Client: What is the target, and where does the binder sit?

Consultant: It is a protein annotated as containing a putative pyridoxamine 5'-phosphate oxidase domain. The site comprises a short helix, the loop after it and another loop nearby. Everything I say about structures and binding comes from computation, not measurement.

Client: Here is the target sequence: MSEEIGPRLPPPLQFELGTLEDDASPAQALLLITVDADGMPRLAVMSRAELSAPDRAHLMVAASAASRTCENLRRSGQAAIWCVLDAAAYTIRAAAQESQSAKDPALRTFELTITSVLRDFQAQAPMTAGPTYRRMGLT

And the starting binder, a 68-residue miniprotein: HSELFRQVRNAPFADDDLLRYKVRYVTKDGRRYRFEAGNVTKDDILQIVEAMLKKYDVKSAVQEITKS

Structure prediction before any mutation:
């Protein structure tokens, strides 16, 4: 069943998106969805280092300045983030605006203002996990 | 872990104050984590603590709550 939760992250989802591990371990990769110029969806895999959830209404995303994802964010001003929490899938839709916080010319930072949070739970097929990644060489 | 909830409930802020929350926590397998959020209420923080304890087998945690 798919359910609109409103334009703010539930605190447990904010925690899931914002908690960071100091050491290498498996973690859920986050999917960032943008729209190419031809209307096709584009998926980028995001690590936790590239995303933060500073409050319940905003996300911050870093993208390579040369990426199609960055181009899409600038052009459309639209983004979605997908993840799994507590056996449910979440789609977080947001308006994107470039921020002046990045000093590195290879990176661009976007402020995402959340417009909707959709929760999808199916009792017959509860989610077990989203995709995961491991950081190599961190200690 | 009732102490984590009590610390939040006893923090000297009103229920509708907007706060900044920081926590560093260690799981029983020795992994170290951190989380920070602004513009949250005490009730939001209690839900964050509940989510942390539900997901992780927490050995120890140190939390800090300040006014936004």
């Amino acid at each position: 069943m798919s359910e609109e939760i409103g334009p703010r992250l539930p605190p447990p989802l904010q925690f899931e998106l914002g908690t960071l591990e100091d050491d290498a371990s498996p973690a859920q990769a986050l999917l960032l969805i943008t729209v190419d110029a031809d209307g096709m969806p584009r998926l980028a895999v995001m690590s936790r280092a590239e995303l933060s959830a500073p409050d319940r209404a905003h996300l911050m995303v870093a993208a390579s300045a040369a990426s199609r994802t960055c181009e899409n964010l600038r052009r459309s001003g639209q983004a979605a983030i997908w993840c799994v929490l507590d056996a449910a899938a979440y789609t977080i839709r947001a308006a994107a605006q470039e921020s002046q916080s990045a000093k590195d010319p290879a990176l661009r930072t976007f402020e995402l203002t959340i417009t909707s949070v959709l929760r999808d739970f199916q009792a017959q097929a509860p989610m077990t996990a989203g995709p995961t990644y491991r950081r190599m060489g961190l200690t | 872990h009732s102490e984590l909830f009590r610390q939040v409930r006893n923090a000297p802020f009103a229920d509708d104050d907007l706060l900044r929350y920081k926590v560093r926590y260690v799981t029983k397998d020795g992994r170290r984590y951190r989380f920070e959020a602004g513009n949250v209420t005490k009730d939001d923080i209690l839900q964050i603590v509940e989510a942390m304890l539900k997901k992780y087998d927490v050995k120890s945690a140190v939390q800090e709550i300040t006014k936004s």

How do they meet?

Consultant: The binder's second strand pairs backbone to backbone with the target's L20, D22 and P54. Its second helix covers the target's P11, P12 and F15, with salt bridges around the edges.

Client: What about Y25->W/K67->P in the binder? Y25, on the first strand, packs on target F15 and hydrogen-bonds to T19. K67, on the third, has no steady target contact.

Consultant: This mutant outperforms the start in silico and becomes the best design so far. W25 gives up the hydrogen bond but packs on both F15 and T19, while P67 stays off the interface. The broader ring may cover this patch better, though neither substitution is tested alone.

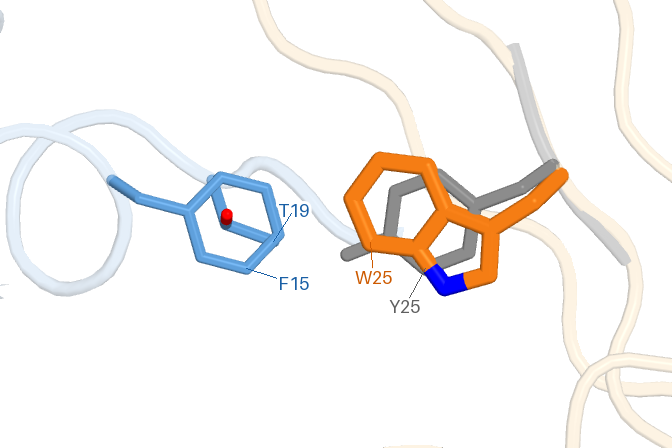
Y25->W beside target F15 and T19, with the old side chain gray, the new one orange and target residues blue. These views use one predicted model apiece and draw its polar contacts as dashes; some don't hold up in repeat predictions, and the text doesn't count them.

Client: And A37->Q/M52->V? A37, on the second strand, grazes target Q14, A53 and P54, and the helical M52 packs on F15.

Consultant: The calculation strongly disfavors it. V52 still meets F15 and Q37 adds no firm contact, but binder G38 loses its backbone bond to P54, and binder D44 lets go of P11 and R56. Glutamine may crowd that end of the strand, although valine could share the blame.

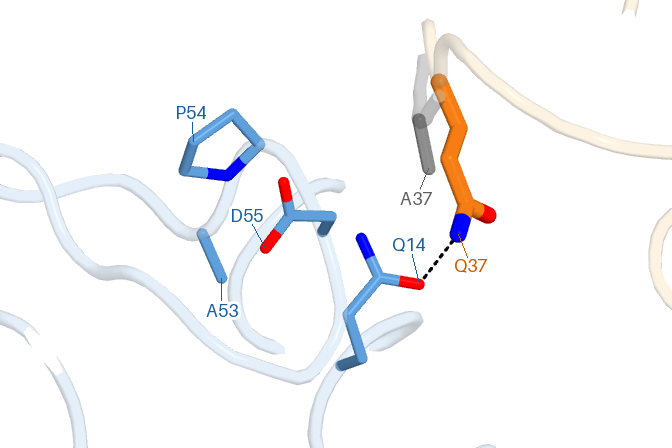
A37->Q with target Q14, A53, P54 and D55.

Client: How does F35->D/E36->A fare? On the same strand, F35 packs against target Q14, F15 and G18, while E36 brushes A53.

Consultant: It is expected to be a much weaker binder than the best design so far. The binder shifts, both new residues make only glancing contact, and binder R32 loses its backbone bond to D22. A charged group probably cannot replace a ring on this largely nonpolar patch, but the effect of A36 cannot be separated out.

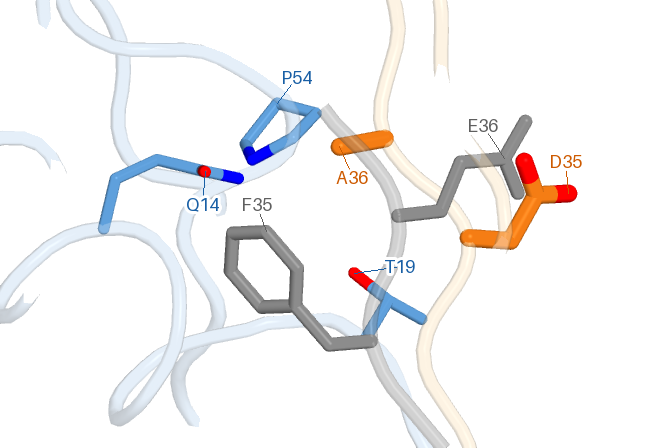
F35->D/E36->A near target Q14, T19 and P54, with the old binder laid onto the new pose.

Client: What happens with E64->T? E64 is on the third strand, with no lasting hold on the target.

Consultant: It is predicted to be beneficial and is carried forward. T64 makes no steady contact either, so the interface doesn't explain the gain. Threonine suits strands and may steady the fold.

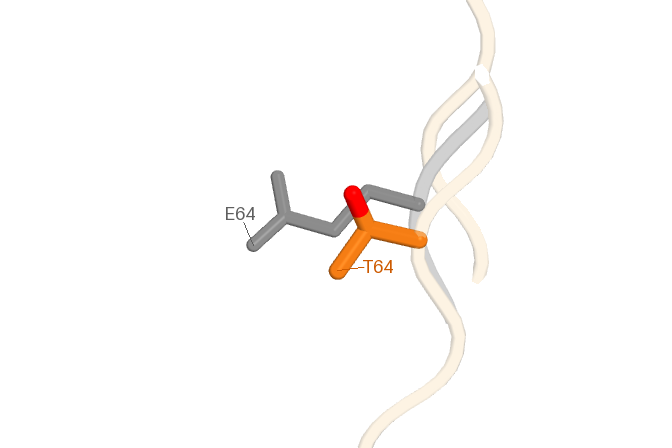
E64->T, with no target residue close enough to be drawn.

Client: Suppose F35->L replaces the ring lying on target Q14, F15 and G18?

Consultant: That is far inferior by the score. L35 packs on F15, G18 and T19 but misses Q14, and binder R24 and R31 lose contacts with D22 and E21. Hydrophobicity alone seems insufficient here; the flat ring probably fits the target helix better.

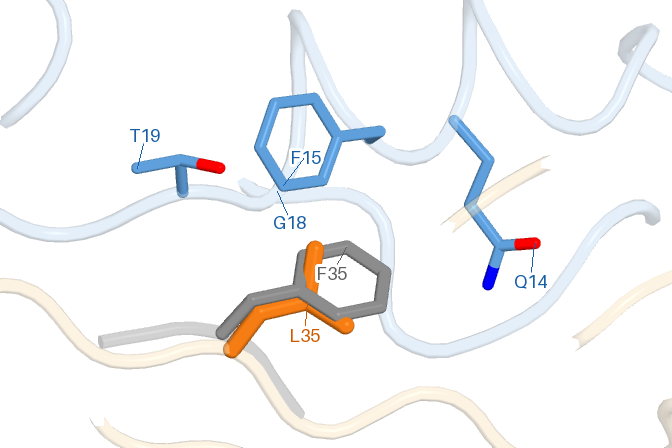
F35->L against target Q14, F15, G18 and T19.

Client: And its neighbor, R34->S? The arginine packs on target L20, pairs with its backbone and forms a salt bridge with D22.

Consultant: The prediction is neutral, so R34 stays. Serine keeps the backbone bond while losing the packing and salt bridge, and binder R24 and R31 lose their bridges too. This suggests that strand pairing matters more than these probably exposed charge pairs.

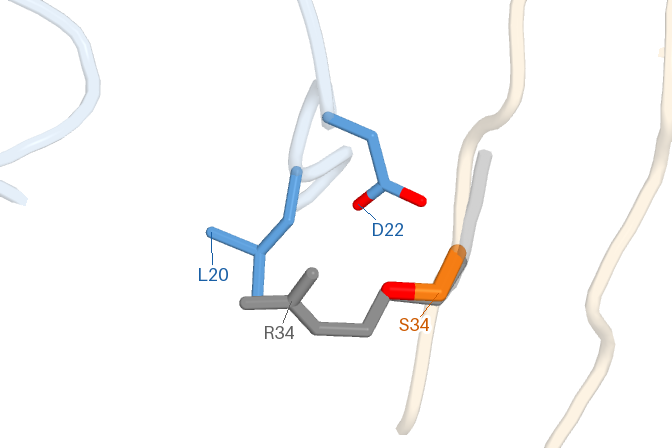
R34->S with target L20 and D22.

Client: What of W25->E/D44->Q? W25 covers target F15 and T19. D44, in the second helix, packs on P11 and forms a salt bridge with R56.

Consultant: It underperforms severely in silico. No reliable binding arrangement emerges, so I can't describe new contacts. Putting a charge by F15 and removing R56's partner could each be costly.

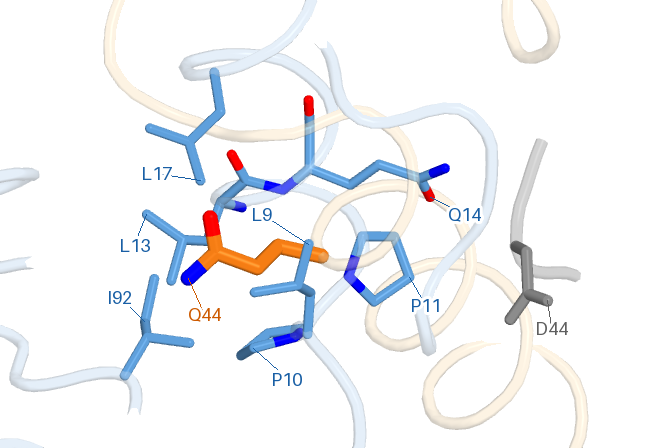
D44->Q near target P10, P11 and Q14, with the mutant laid onto the earlier design's pose.

Client: How about R24->K/Y56->E? R24, on the first strand, forms a salt bridge with target D22, and the binder's loop residue Y56 packs on F15.

Consultant: This mutant is expected to be a weaker binder. Neither new residue holds a steady contact, and binder A51 and R31 come off F15 and E21. Uncovering F15 is a plausible cause, but the pair leaves that open.

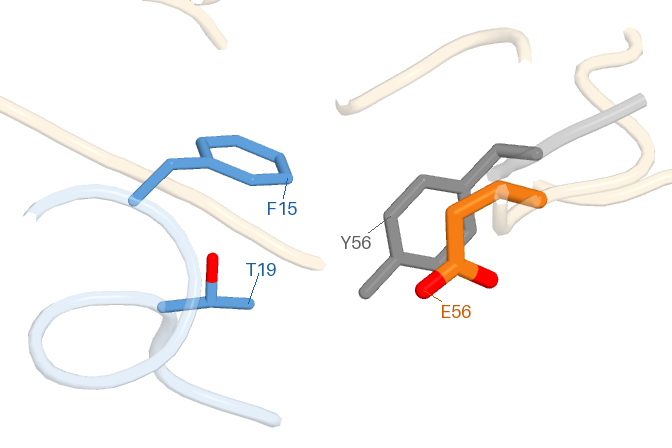
Y56->E with target F15 and T19.

Client: What does A37->Y do, where alanine only skims target Q14 and P54?

Consultant: It is predicted to be strongly deleterious, and the binder finds no dependable placement. Alanine's light contact may reflect a narrow gap, too tight for a ring.

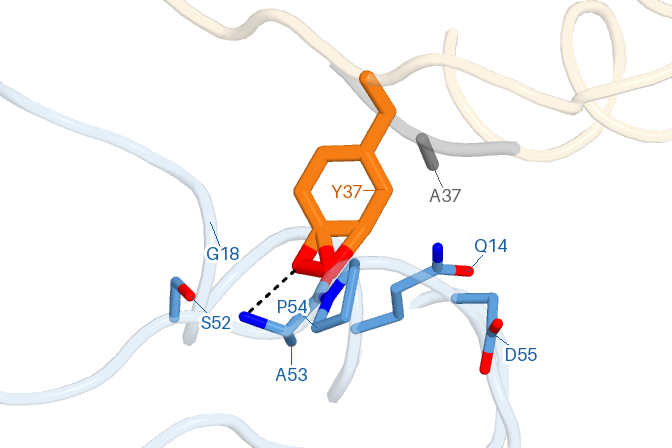
A37->Y among target Q14, G18, A53, P54 and D55.

Client: And R32->Q/A37->I? On the second strand, R32 packs on target D22 and bonds to its backbone, while A37 lightly meets Q14 and P54.

Consultant: This pair is heavily disfavored by the calculation, again without a trustworthy complex. Glutamine could still make the backbone bond, so I suspect isoleucine's bulk, though this mutant alone can't establish that.

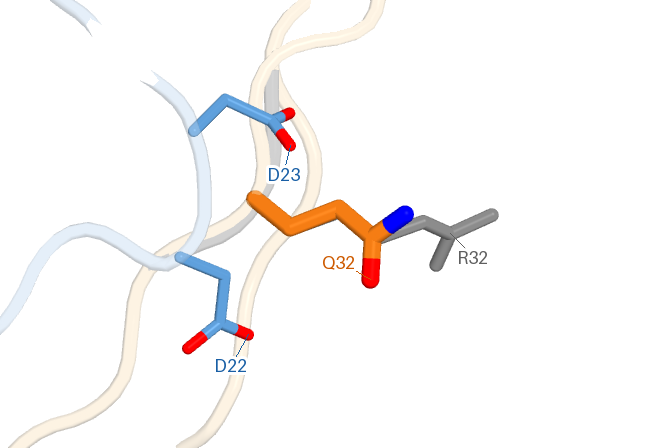
R32->Q beside target D22 and D23.

Client: In the second helix, I48 rests on target P11 and F15. What about I48->L?

Consultant: Leucine is inferior by the score. It touches the same residues, and the only contact lost is binder R31's packing on E21, some way off. The contacts don't really explain the drop; leucine may fit the surface less snugly.

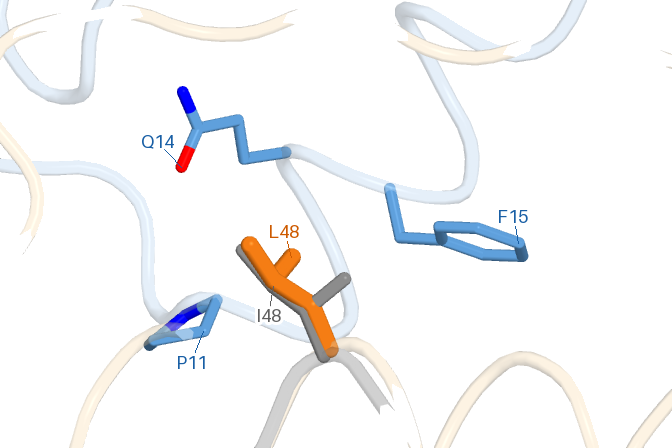
I48->L with target P11, Q14 and F15.

Client: What about A37->I alone, at that light contact with target Q14 and P54?

Consultant: It underperforms by a wide margin in silico and yields no credible pose. Isoleucine is therefore enough to spoil the prediction without R32->Q, probably because its branched side chain lacks room.

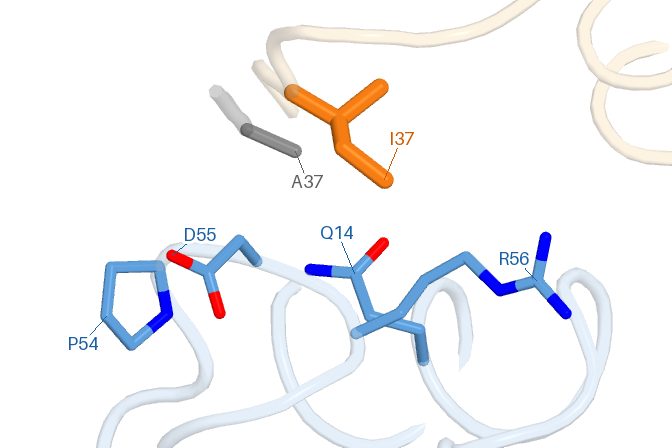
A37->I near target Q14, P54, D55 and R56.

Client: And I48->F, where isoleucine sits on target P11 and F15?

Consultant: The calculation rates it about level with the best design so far, and I48 is kept. F48 retains those contacts and reaches Q14, but binder A51 loses P12 and binder Y56 loses F15. The ring's gains may be offset by its neighbors' losses.

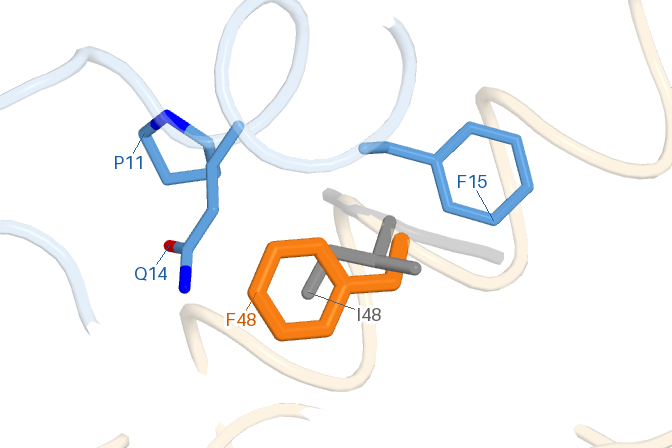
I48->F against target P11, Q14 and F15.

Client: How does R24->Y compare, given the arginine's salt bridge with target D22?

Consultant: It is predicted to be neutral and isn't adopted. Y24 makes no steady contact, so that bridge looks dispensable. This also points to Y56->E as the likelier problem in R24->K/Y56->E.

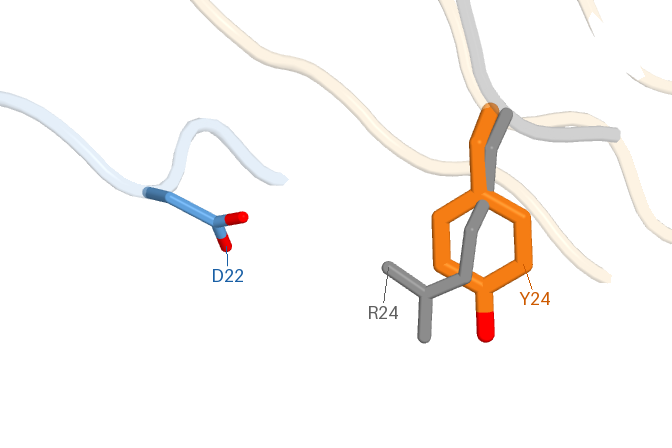
R24->Y near target D22.

Client: Take A37->N/Q47->I. A37 just reaches target Q14 and P54, and Q47, in the second helix, packs on P11.

Consultant: A much weaker binder is expected. Yet N37 packs on Q14 and hydrogen-bonds to it, and I47 covers both P11 and P12. These added contacts don't account for the result. Asparagine may be too large for the gap, but either substitution could be responsible.

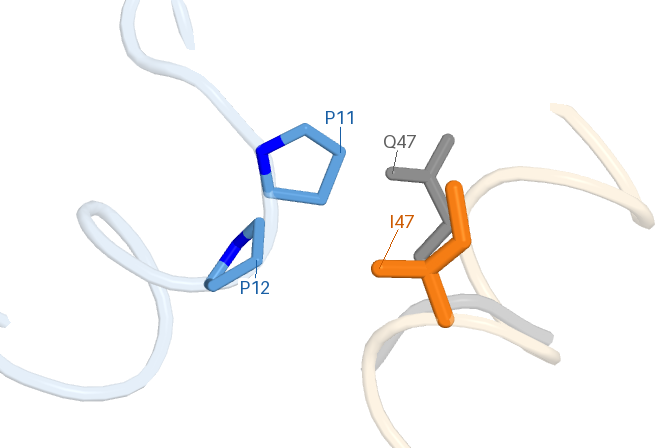
Q47->I with target P11 and P12.

Client: What if A37->P replaces the alanine grazing target Q14 and P54?

Consultant: Proline is strongly disfavored by the calculation. Its contacts are as faint as alanine's, so they offer no explanation. Proline restricts the backbone and lacks an amide hydrogen, which may distort the strand.

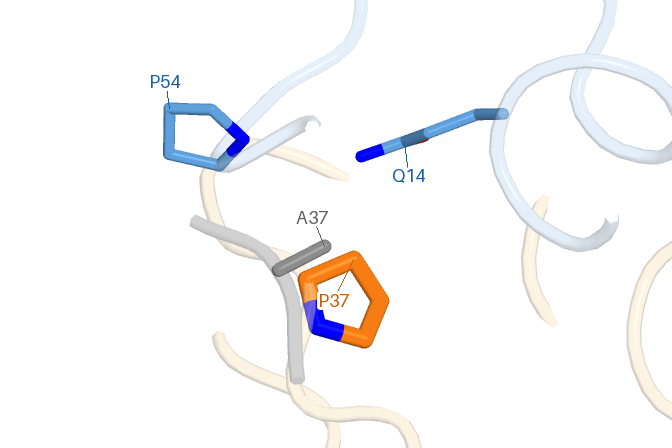
A37->P between target Q14 and P54.

Client: And M52->Y/Y56->F? Both of these binder residues pack on target F15, from the helix and the following loop.

Consultant: The pair is far inferior by the score. Both new rings still touch F15, so the cause is unclear. Tyrosine might crowd position 52, or the hydroxyl at 56 might matter.

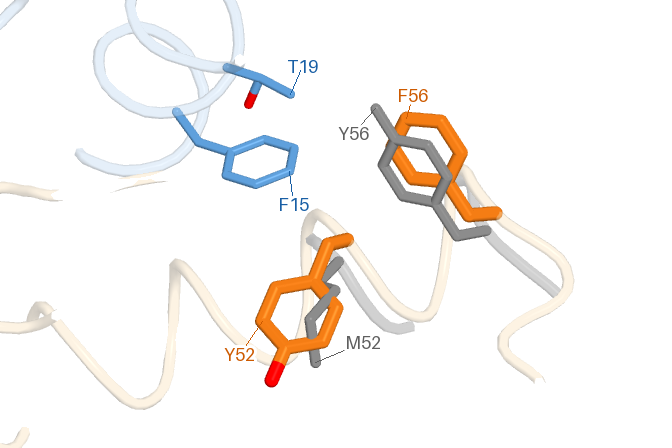
M52->Y/Y56->F around target F15 and T19.

Client: What does A37->S give, in place of alanine's slight contact with target Q14 and P54?

Consultant: It outperforms the best design so far in silico and is kept. S37 hydrogen-bonds to Q14, while binder V40 gains packing on R56 and binder R32 a salt bridge with D23. Serine appears small enough to supply a polar partner without crowding. Asparagine also bonded to Q14, so that bond alone doesn't guarantee a gain.

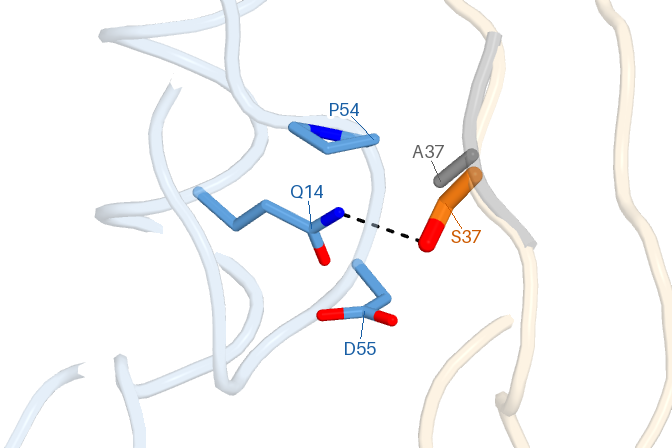
A37->S with target Q14, P54 and D55.

Client: Which design is best overall?

Consultant: The one carrying Y25->W/A37->S/E64->T/K67->P. It is expected to be a much stronger binder than the start, and its interface is confidently predicted. Its sequence is: HSELFRQVRNAPFADDDLLRYKVRWVTKDGRRYRFESGNVTKDDILQIVEAMLKKYDVKSAVQTITPS

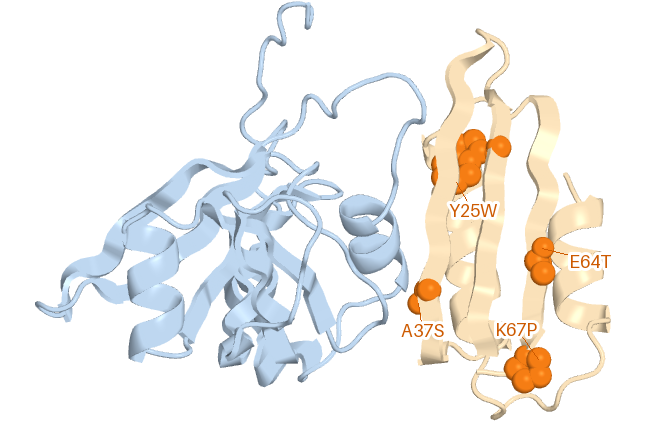
The final complex, with the target pale blue, the binder pale orange and side chains that differ from the start as orange spheres.

Client: So what does this target want from a binder?

Consultant: The predictions favor a nonpolar enclosure around target F15, built from binder W25, F35, I48, A51, M52 and Y56. Position 35 does best with its aromatic ring, and 48 accepts isoleucine or phenylalanine more readily than leucine. Mutants placing acids at 25, 35 or 56, or changing M52, all fare worse, though each carries another substitution.

They also favor a strand whose residues 32, 34 and 38 pair with the backbone of target D22, L20 and P54. Position 37 should be small, preferably serine facing target Q14; avoid bulk or proline there. Binder D44 against target R56 seems worth keeping, although it is never changed alone, whereas the arginines at binder positions 24 and 34 can each be replaced at little predicted cost. Away from the interface, threonine is preferred to glutamate at 64.